Designing a minibinder for a DUF3168 domain-containing protein

The target is a DUF3168 domain-containing protein from Nitrosomonadaceae.

Target sequence: MSALSTRMNAIQAALAAMVPARIVTRSLKDFASRPLSELKEGIYTVLSASEGGYSHYLGGMTRDGEHRVLVVGQIAVAETSEPSATEDAEGLMIDEIKAFTRALPPELGSLTLTDWRQSQQLDHPYGWVTFDMTLREG

Starting binder sequence: DSEEDFEFAKSILEELLGGADSDTVKLYINRFRKNYEDSGGSMSLIDLMSLVMSFVSPAAREKRRQ

This is the structural model for those sequences.
């Protein structure tokens, strides 16, 4: 198994341990491909996007860079609820991811949440939050 | 860079649309690219990913059938 896959599996496992009520996966799927019951529990998908910013140590050896990791949250609320219910549900996911960045096991490195975007109530009763994160190994 | 980010997000959109016919995929990829171009290439990766999610949302799919 590659070092990347090992790292991504470890991130997935750490998130799943912190949010046991959610589904945590590494395979992003559209809403139609997810059972409604899973969407009502909420789904986080952890994705590797890129790594860059490599540096060198004495003698030209490549050092660790900054690994860009995305999390996509998908959720559904009751169809009879107000559209703001999707925003509220997304807010809970935002709180959870903020807490996760503070609780990452130190052997995995330092995780920084740099930005996120909500659905803006565009598709009630479905919501999403996309999270942009940077991982630096310790 | 923003071109790498666009291509990453575009590839995710293509994967999520994989069950649709080729004309539908082409239509949505063209709309996705147009949104990026209209922004002057100023959409961050996370903006692009949120746009991807908006394109595959159930409401967007229902609107396409109409």
């Amino acid at each position: 198994m590659s070092a990347l896959s090992t790292r991504m599996n470890a991130i997935q496992a750490a998130l799943a341990a912190m949010v046991p009520a959610r589904i945590v996966t590494r395979s992003l799927k559209d809403f139609a491909s997810r059972p409604l019951s899973e969407l009502k529990e909420g789904i986080y998908t952890v994705l590797s996007a890129s790594e860059g910013g490599y540096s060198h140590y004495l003698g030209g050896m490549t050092r660790d860079g900054e690994h860009r990791v995305l999390v996509v949250g998908q959720i559904a609320v009751a169809e009879t609820s107000e559209p703001s219910a999707t925003e509220d549900a997304e807010g809970l996911m935002i709180d959870e991811i903020k807490a996760f960045t503070r609780a990452l096991p130190p052997e995995l490195g330092s995780l920084t949440l740099t930005d996120w975007r909500q659905s803006q109530q565009l598709d009630h009763p479905y919501g999403w939050v996309t999270f942009d994160m940077t991982l630096r190994e310790g | 860079d923003s071109e790498e980010d666009f291509e990453f997000a575009k590839s995710i959109l293509e994967e999520l649309l994989g069950g649709a016919d080729s004309d539908t995929v082409k239509l949505y990829i063209n709309r996705f690219r147009k949104n990026y171009e209209d922004s002057g290439g100023s959409m961050s990766l996370i903006d692009l990913m949120s746009l991807v999610m908006s394109f595959v949302s159930p409401a967007a799919r229902e609107k396409r059938r109409q």

All structures and binding changes described here come from computational prediction, not from experiment.

Problem 1. The binder's S54 rests against the target's W128, and its S57 hydrogen-bonds to the target's D123. How do S to I at position 54 and S to L at position 57 compare with the baseline, the best design so far?

Solution. The mutant underperforms badly in silico and cannot be placed reliably on the target. Larger side chains may crowd this part of the interface, but neither replacement can be blamed alone.

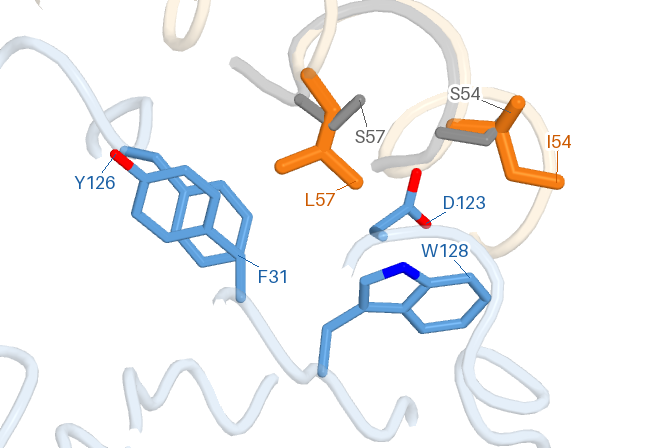
S to I at 54 and S to L at 57 near target F31, D123 and W128, with old side chains gray, new ones orange and target residues blue. Dashes in these pictures mark polar contacts in a single prediction; the text goes by what most predictions agree on, which may be fewer bonds.

Problem 2. The binder's I46 lies against target D115, R117, T130, F131 and D132, and makes a backbone hydrogen bond with T130. What follows from I to L at position 46?

Solution. Predicted binding is weaker. Leucine reaches target W116 but loses D132 and the bond to T130, while binder S50 loses its hydrogen bond to target W128. Isoleucine branches closer to the backbone, a shape that probably fits these strands better.

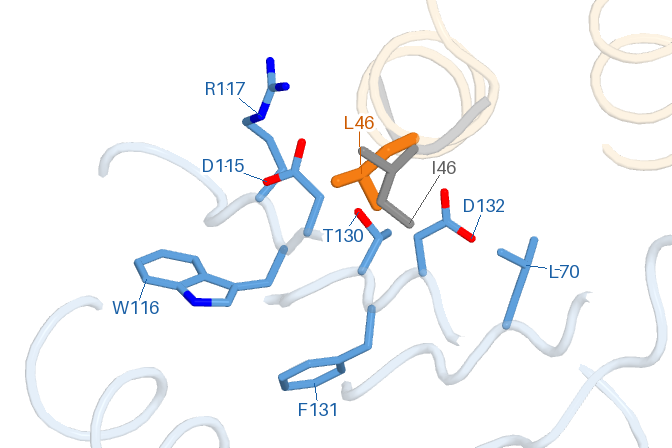
I to L at 46, with target D115, W116, R117, T130, F131 and D132.

Problem 3. The binder's D47 forms a salt bridge with target R117. What is the effect of D to P at position 47?

Solution. It is predicted to be strongly deleterious, and the modelled complex is unreliable. Proline has no charge to pair with arginine and may also distort the binder's third helix.

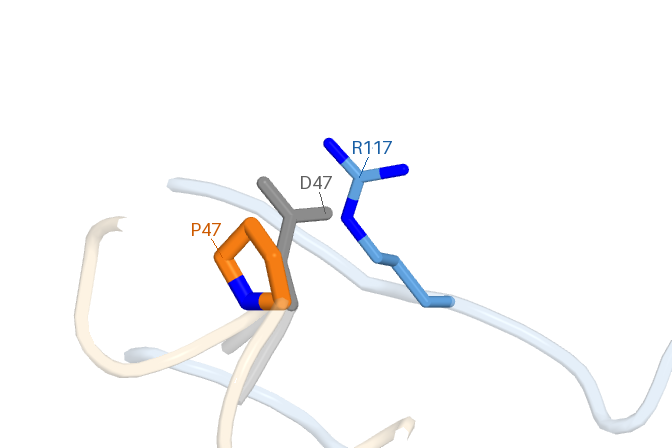
D to P at 47, beside target R117.

Problem 4. F8, in the binder's first helix, touches target A49 and L70. How does F to R at position 8 fare?

Solution. It comes out behind in the prediction. Arginine keeps A49 and hydrogen-bonds to the backbone of target S48, but leaves L70, and binder I46 loses target D115. The new bond apparently does not make up for removing a ring from a hydrophobic patch.

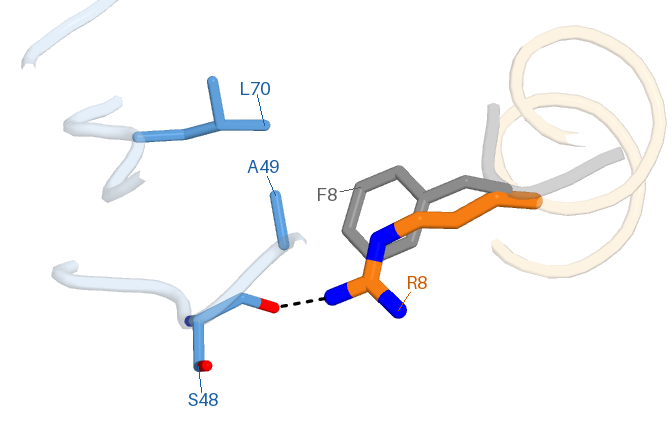
F to R at 8, with target S48, A49 and L70.

Problem 5. The binder's M53 sits among target F31, V72, Q74 and W128, and its S54 also meets W128. What happens with M to I at position 53 and S to P at position 54?

Solution. The mutant is far inferior by the score, with no dependable binding arrangement. Isoleucine may lack methionine's reach, and proline may kink the helix; the pair does not separate these explanations.

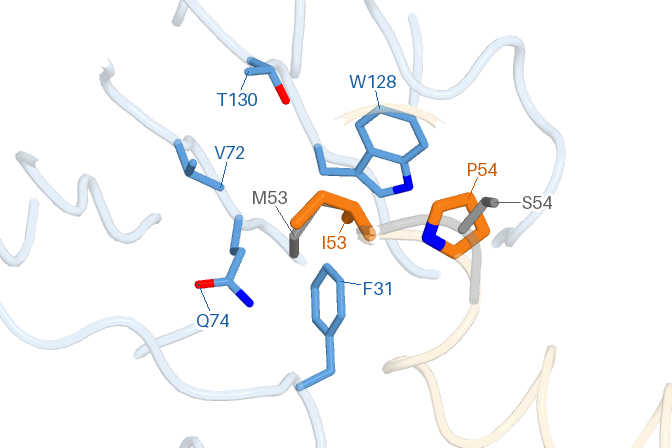
M to I at 53 and S to P at 54, with target F31, V72, Q74 and W128.

Problem 6. The binder's S50 touches target R117 and hydrogen-bonds to W128. What does S to A at position 50 do?

Solution. It is predicted to be about neutral and is not kept. Alanine touches both residues without the hydrogen bond, so the hydroxyl seems dispensable. Elsewhere, binder I46 loses its bond to target T130, and binder S54 and V56 part from target W128 and D30, respectively.

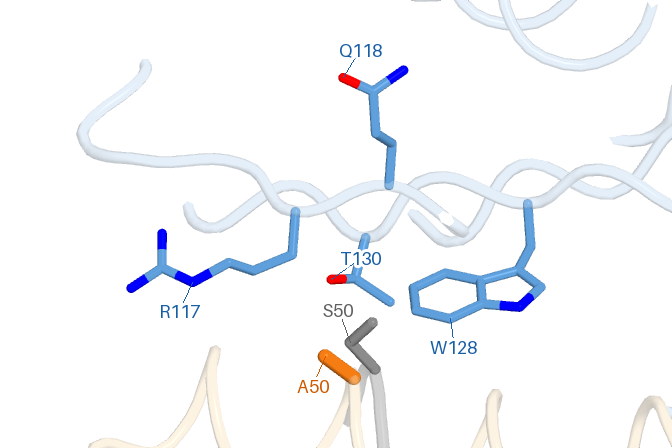
S to A at 50, with target R117 and W128.

Problem 7. Binder D47 pairs with target R117, and binder S54 borders target W128. What comes of D to W at position 47 with S to M at position 54?

Solution. The mutant underperforms in silico. Tryptophan leans on R117, and methionine touches target L122 as well as W128. The lost salt bridge is a plausible cause, as with proline at 47, although the methionine may contribute.

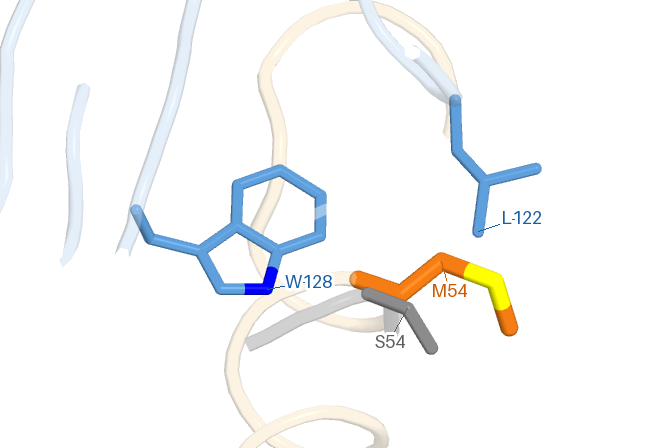
S to M at 54, with target L122 and W128.

Problem 8. The binder's L45 nestles against target R68 and L70. How does L to F at position 45 compare?

Solution. Predicted binding is much weaker, and the binder's placement becomes uncertain. Both side chains are hydrophobic, so the likely difficulty is the bulk and rigidity of the ring.

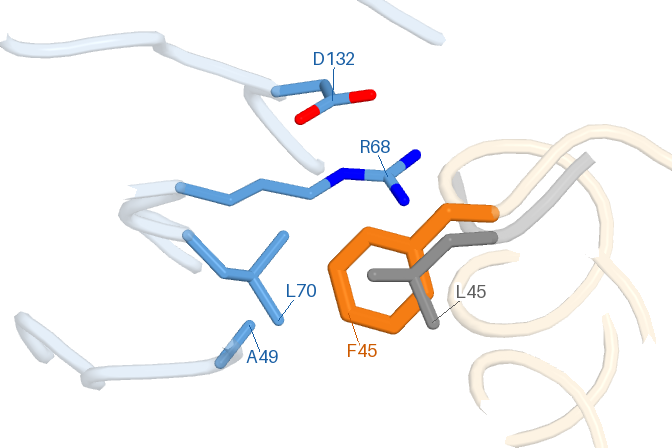
L to F at 45, with target R68 and L70.

Problem 9. Binder S57 hydrogen-bonds to target D123, which binder A60 only grazes. What results from S to K at position 57 and A to K at position 60?

Solution. The mutant is inferior by the score, and its structure with the target is not trustworthy. Lysine near aspartate could form a salt bridge, but there may be too little room for a long side chain. Either replacement could be responsible.

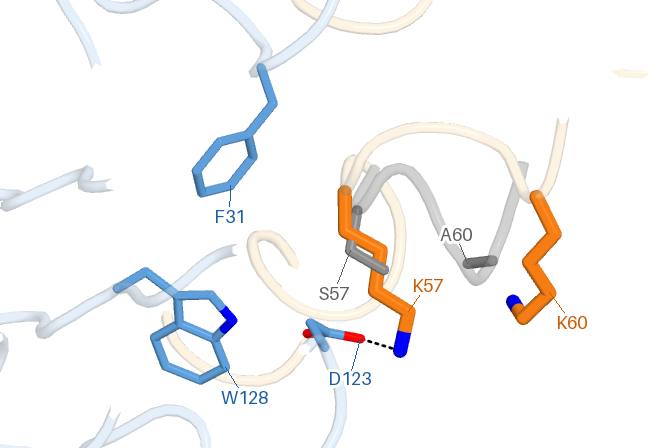
S to K at 57 and A to K at 60, with target F31, D123 and W128.

Problem 10. P58, in the binder's third helix, contacts target F31 and Y126. What is the effect of P to K at position 58?

Solution. It comes out ahead in the prediction and becomes the baseline. Lysine itself only brushes target D123, but binder R61 now meets D123 and binder R64 meets target Y126. Binder S50 trades its hydrogen bond with target W128 for simple contact, while binder I46 loses its bond to target T130 and M49 loses touch with it. Removing proline may let the end of the helix settle more favorably.

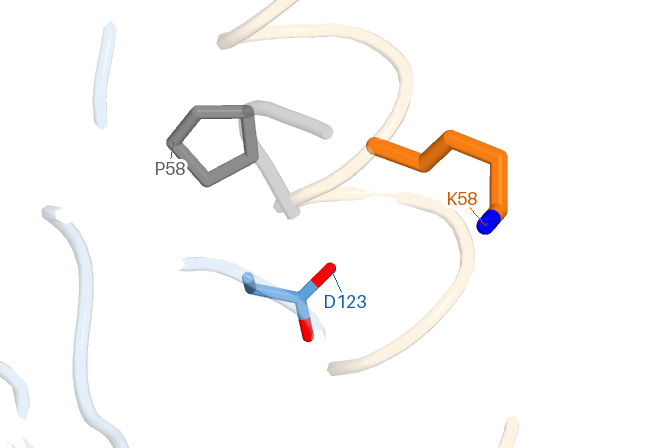
P to K at 58 near target D123, with the old binder overlaid on the new pose.

Problem 11. Binder I46 covers target D115, R117 and T130 through D132, while binder S54 now only skims target D123 and W128. How do I to L at position 46 and S to T at position 54 fare?

Solution. Predicted binding is weaker. Leucine gains target W116 but loses F131 and D132, threonine stays marginal, and binder R61 loses a hydrogen bond to the backbone of target H124. Leucine's earlier result makes it the likelier cause.

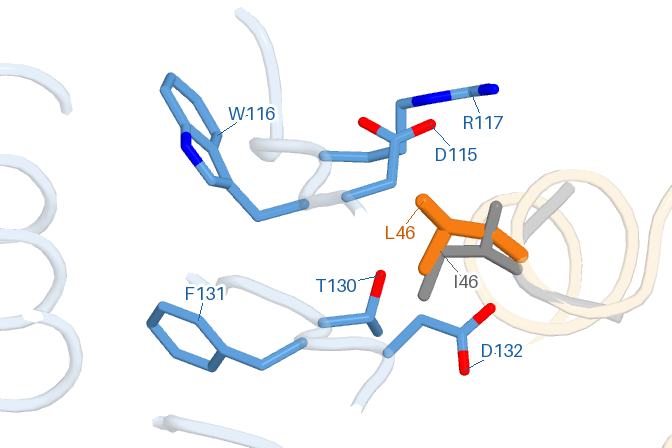
I to L at 46, with target D115, W116, R117, T130, F131 and D132.

Problem 12. Binder S50 touches target R117 and W128, and binder S57 touches target F31 and hydrogen-bonds to D123. What follows from S to A at both positions 50 and 57?

Solution. The mutant outperforms the baseline by a wide margin in silico, and both replacements are carried forward. The alanines keep the same neighbors without the bond to D123, and binder M49 regains target T130. Alanine favors helices and buries no hydroxyl, which may suit these spots beside aromatic rings. The earlier neutral result at 50 hints that 57 matters more, but that was a different baseline and alanine at 57 is not tested alone.

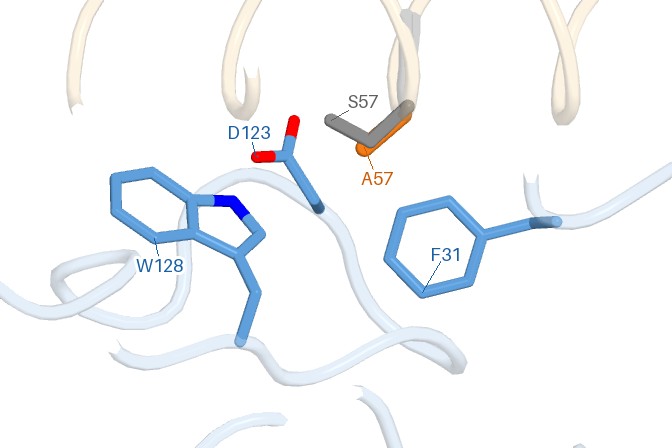
S to A at 57, with target F31, D123 and W128.

Problem 13. Binder I46 now spans target D115 through R117 and T130 through D132, and binder S54 still skims target D123 and W128. What do I to L at position 46 and S to T at position 54 do on this baseline?

Solution. The pair is predicted to be deleterious. Leucine loses target F131, threonine adds no contact, and binder M49 separates from target L70 and T130. A change of shape at 46 may unsettle the next helical turn.

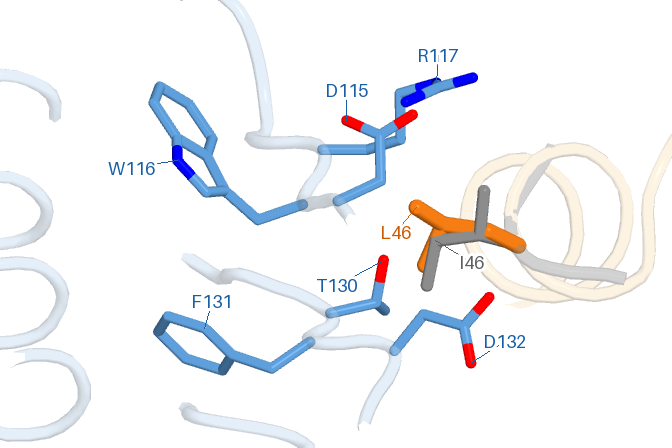
I to L at 46, among target D115, W116, R117, T130, F131 and D132.

Problem 14. The binder's R61 touches target D123 and Y126 and hydrogen-bonds to the backbone of L122 and H124. How does R to K at position 61 compare?

Solution. Predicted binding is essentially unchanged, and the baseline keeps arginine. Lysine preserves these interactions except the bond to L122, suggesting that either long, positive side chain suits this loop.

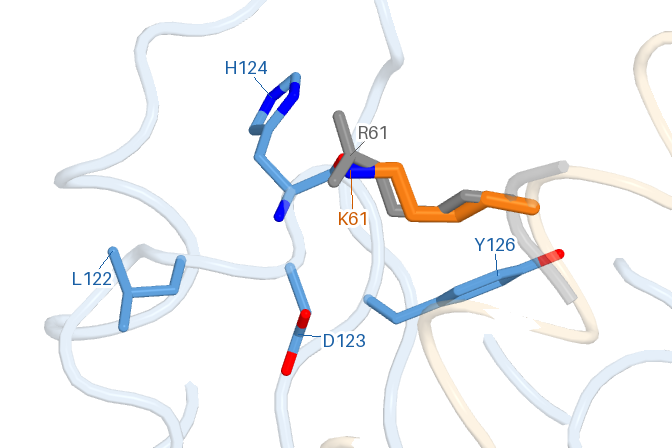
R to K at 61, with target L122, D123, H124 and Y126.

Problem 15. Binder L45 lies against target R68 and L70. What happens with L to Q at position 45?

Solution. The mutant comes out behind in the prediction. Glutamine hydrogen-bonds to R68, but both it and binder M49 lose L70. Taken with the phenylalanine result, this suggests that the site prefers a hydrophobic side chain of moderate size.

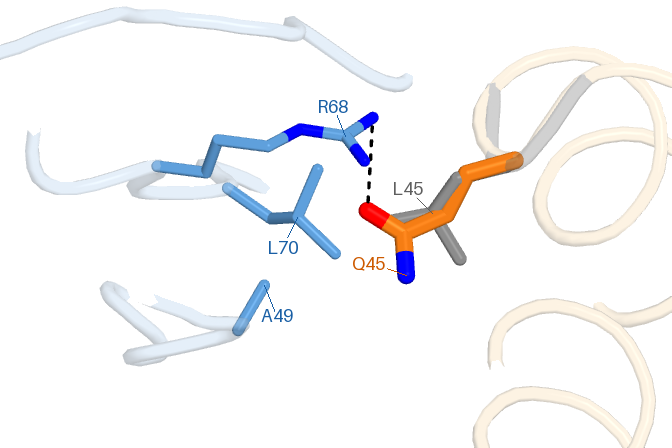
L to Q at 45, with target R68 and L70.

Problem 16. Binder I46 sits across the target strands bearing R117 and T130, and binder V56 meets target D30 and F31. What comes of I to L at position 46 with V to A at position 56?

Solution. The mutant is inferior by the score. Leucine loses target F131, and alanine keeps only slight contact with F31. Binder A57 gains target Y126 and binder A60 gains F31 and A32, but binder M49 loses target L70 and binder R64 loses its salt bridge to target E79. Leucine could explain the drop, so the effect of alanine remains unclear.

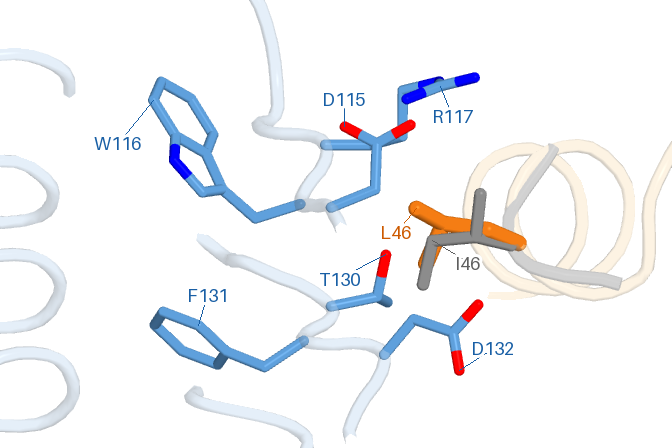
I to L at 46, near target D115, W116, R117, T130, F131 and D132.

Problem 17. Binder M53 reaches target F31, V72, Q74 and W128. What is the effect of M to Q at position 53?

Solution. It underperforms severely in silico. Glutamine retains only V72 and W128. Binder A60 and R64 make new contacts around target F31, but R64 loses its salt bridge to target E79, and binder M49 loses target T130. A polar amide probably sits poorly in this largely hydrophobic pocket, despite its similar length.

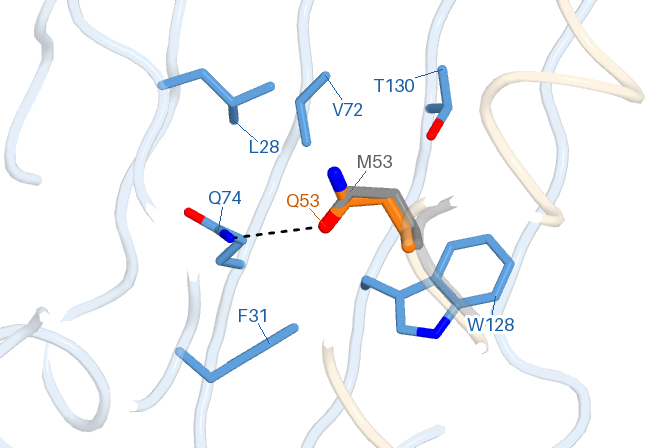
M to Q at 53, with target F31, V72, Q74 and W128.

Problem 18. Binder L16 contacts target L28 and K29, and binder M53 fills the pocket between target F31 and W128. How do L to F at position 16 and M to K at position 53 fare?

Solution. Predicted binding is far weaker, and no reliable complex emerges. Burying a charge at 53 is probably costly, in keeping with the glutamine result, though the ring at 16 may share the blame.

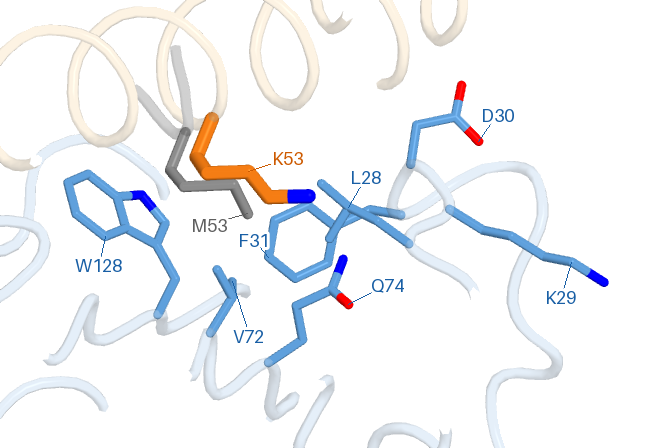
L to F's partner replacement, M to K at 53, with target F31, V72, Q74 and W128.

The best design overall is the mutant from Problem 12, which combines P to K at position 58 with S to A at positions 50 and 57. It is far superior to the start by the score, and its interface is predicted with confidence.

Final binder sequence: DSEEDFEFAKSILEELLGGADSDTVKLYINRFRKNYEDSGGSMSLIDLMALVMSFVAKAAREKRRQ

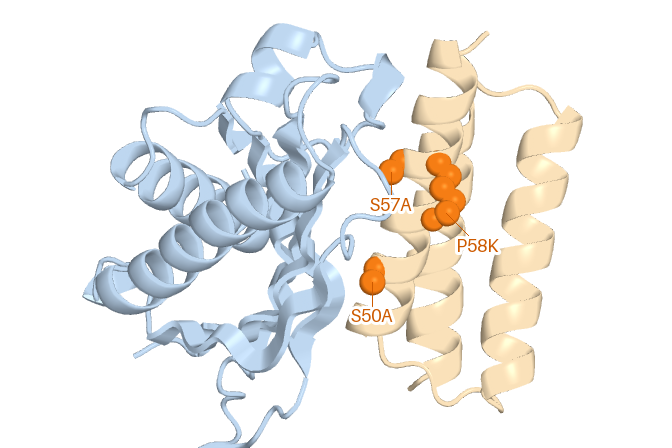
The whole final complex, with the target pale blue, the binder pale orange and the side chains that differ from the start as orange spheres.

Against this target, the predictions favor a binder whose third helix lays well-fitted hydrophobic side chains across the target's strands. They prefer leucine at binder position 45 against target R68 and L70, isoleucine at 46 across the strands bearing R117 and T130, and methionine at 53 among target F31, V72, Q74 and W128. From the first helix, phenylalanine at 8 covers target A49 and L70. Alanines at 50 and 57 are favored together, as is lysine over proline at 58.

Charged residues complete the modelled interface: binder D47 pairs with target R117, and either arginine or lysine at 61 meets the loop around target D123. Binder D5 and R64 form salt bridges with target R68 and E79, though neither is tested by replacement.

The predictions argue against polar side chains at 8, 45 and 53, even where they add a hydrogen bond, and against phenylalanine at 45, leucine at 46 and proline at 47. Larger residues at 54 and 57 also look unpromising, although that evidence comes only from paired replacements.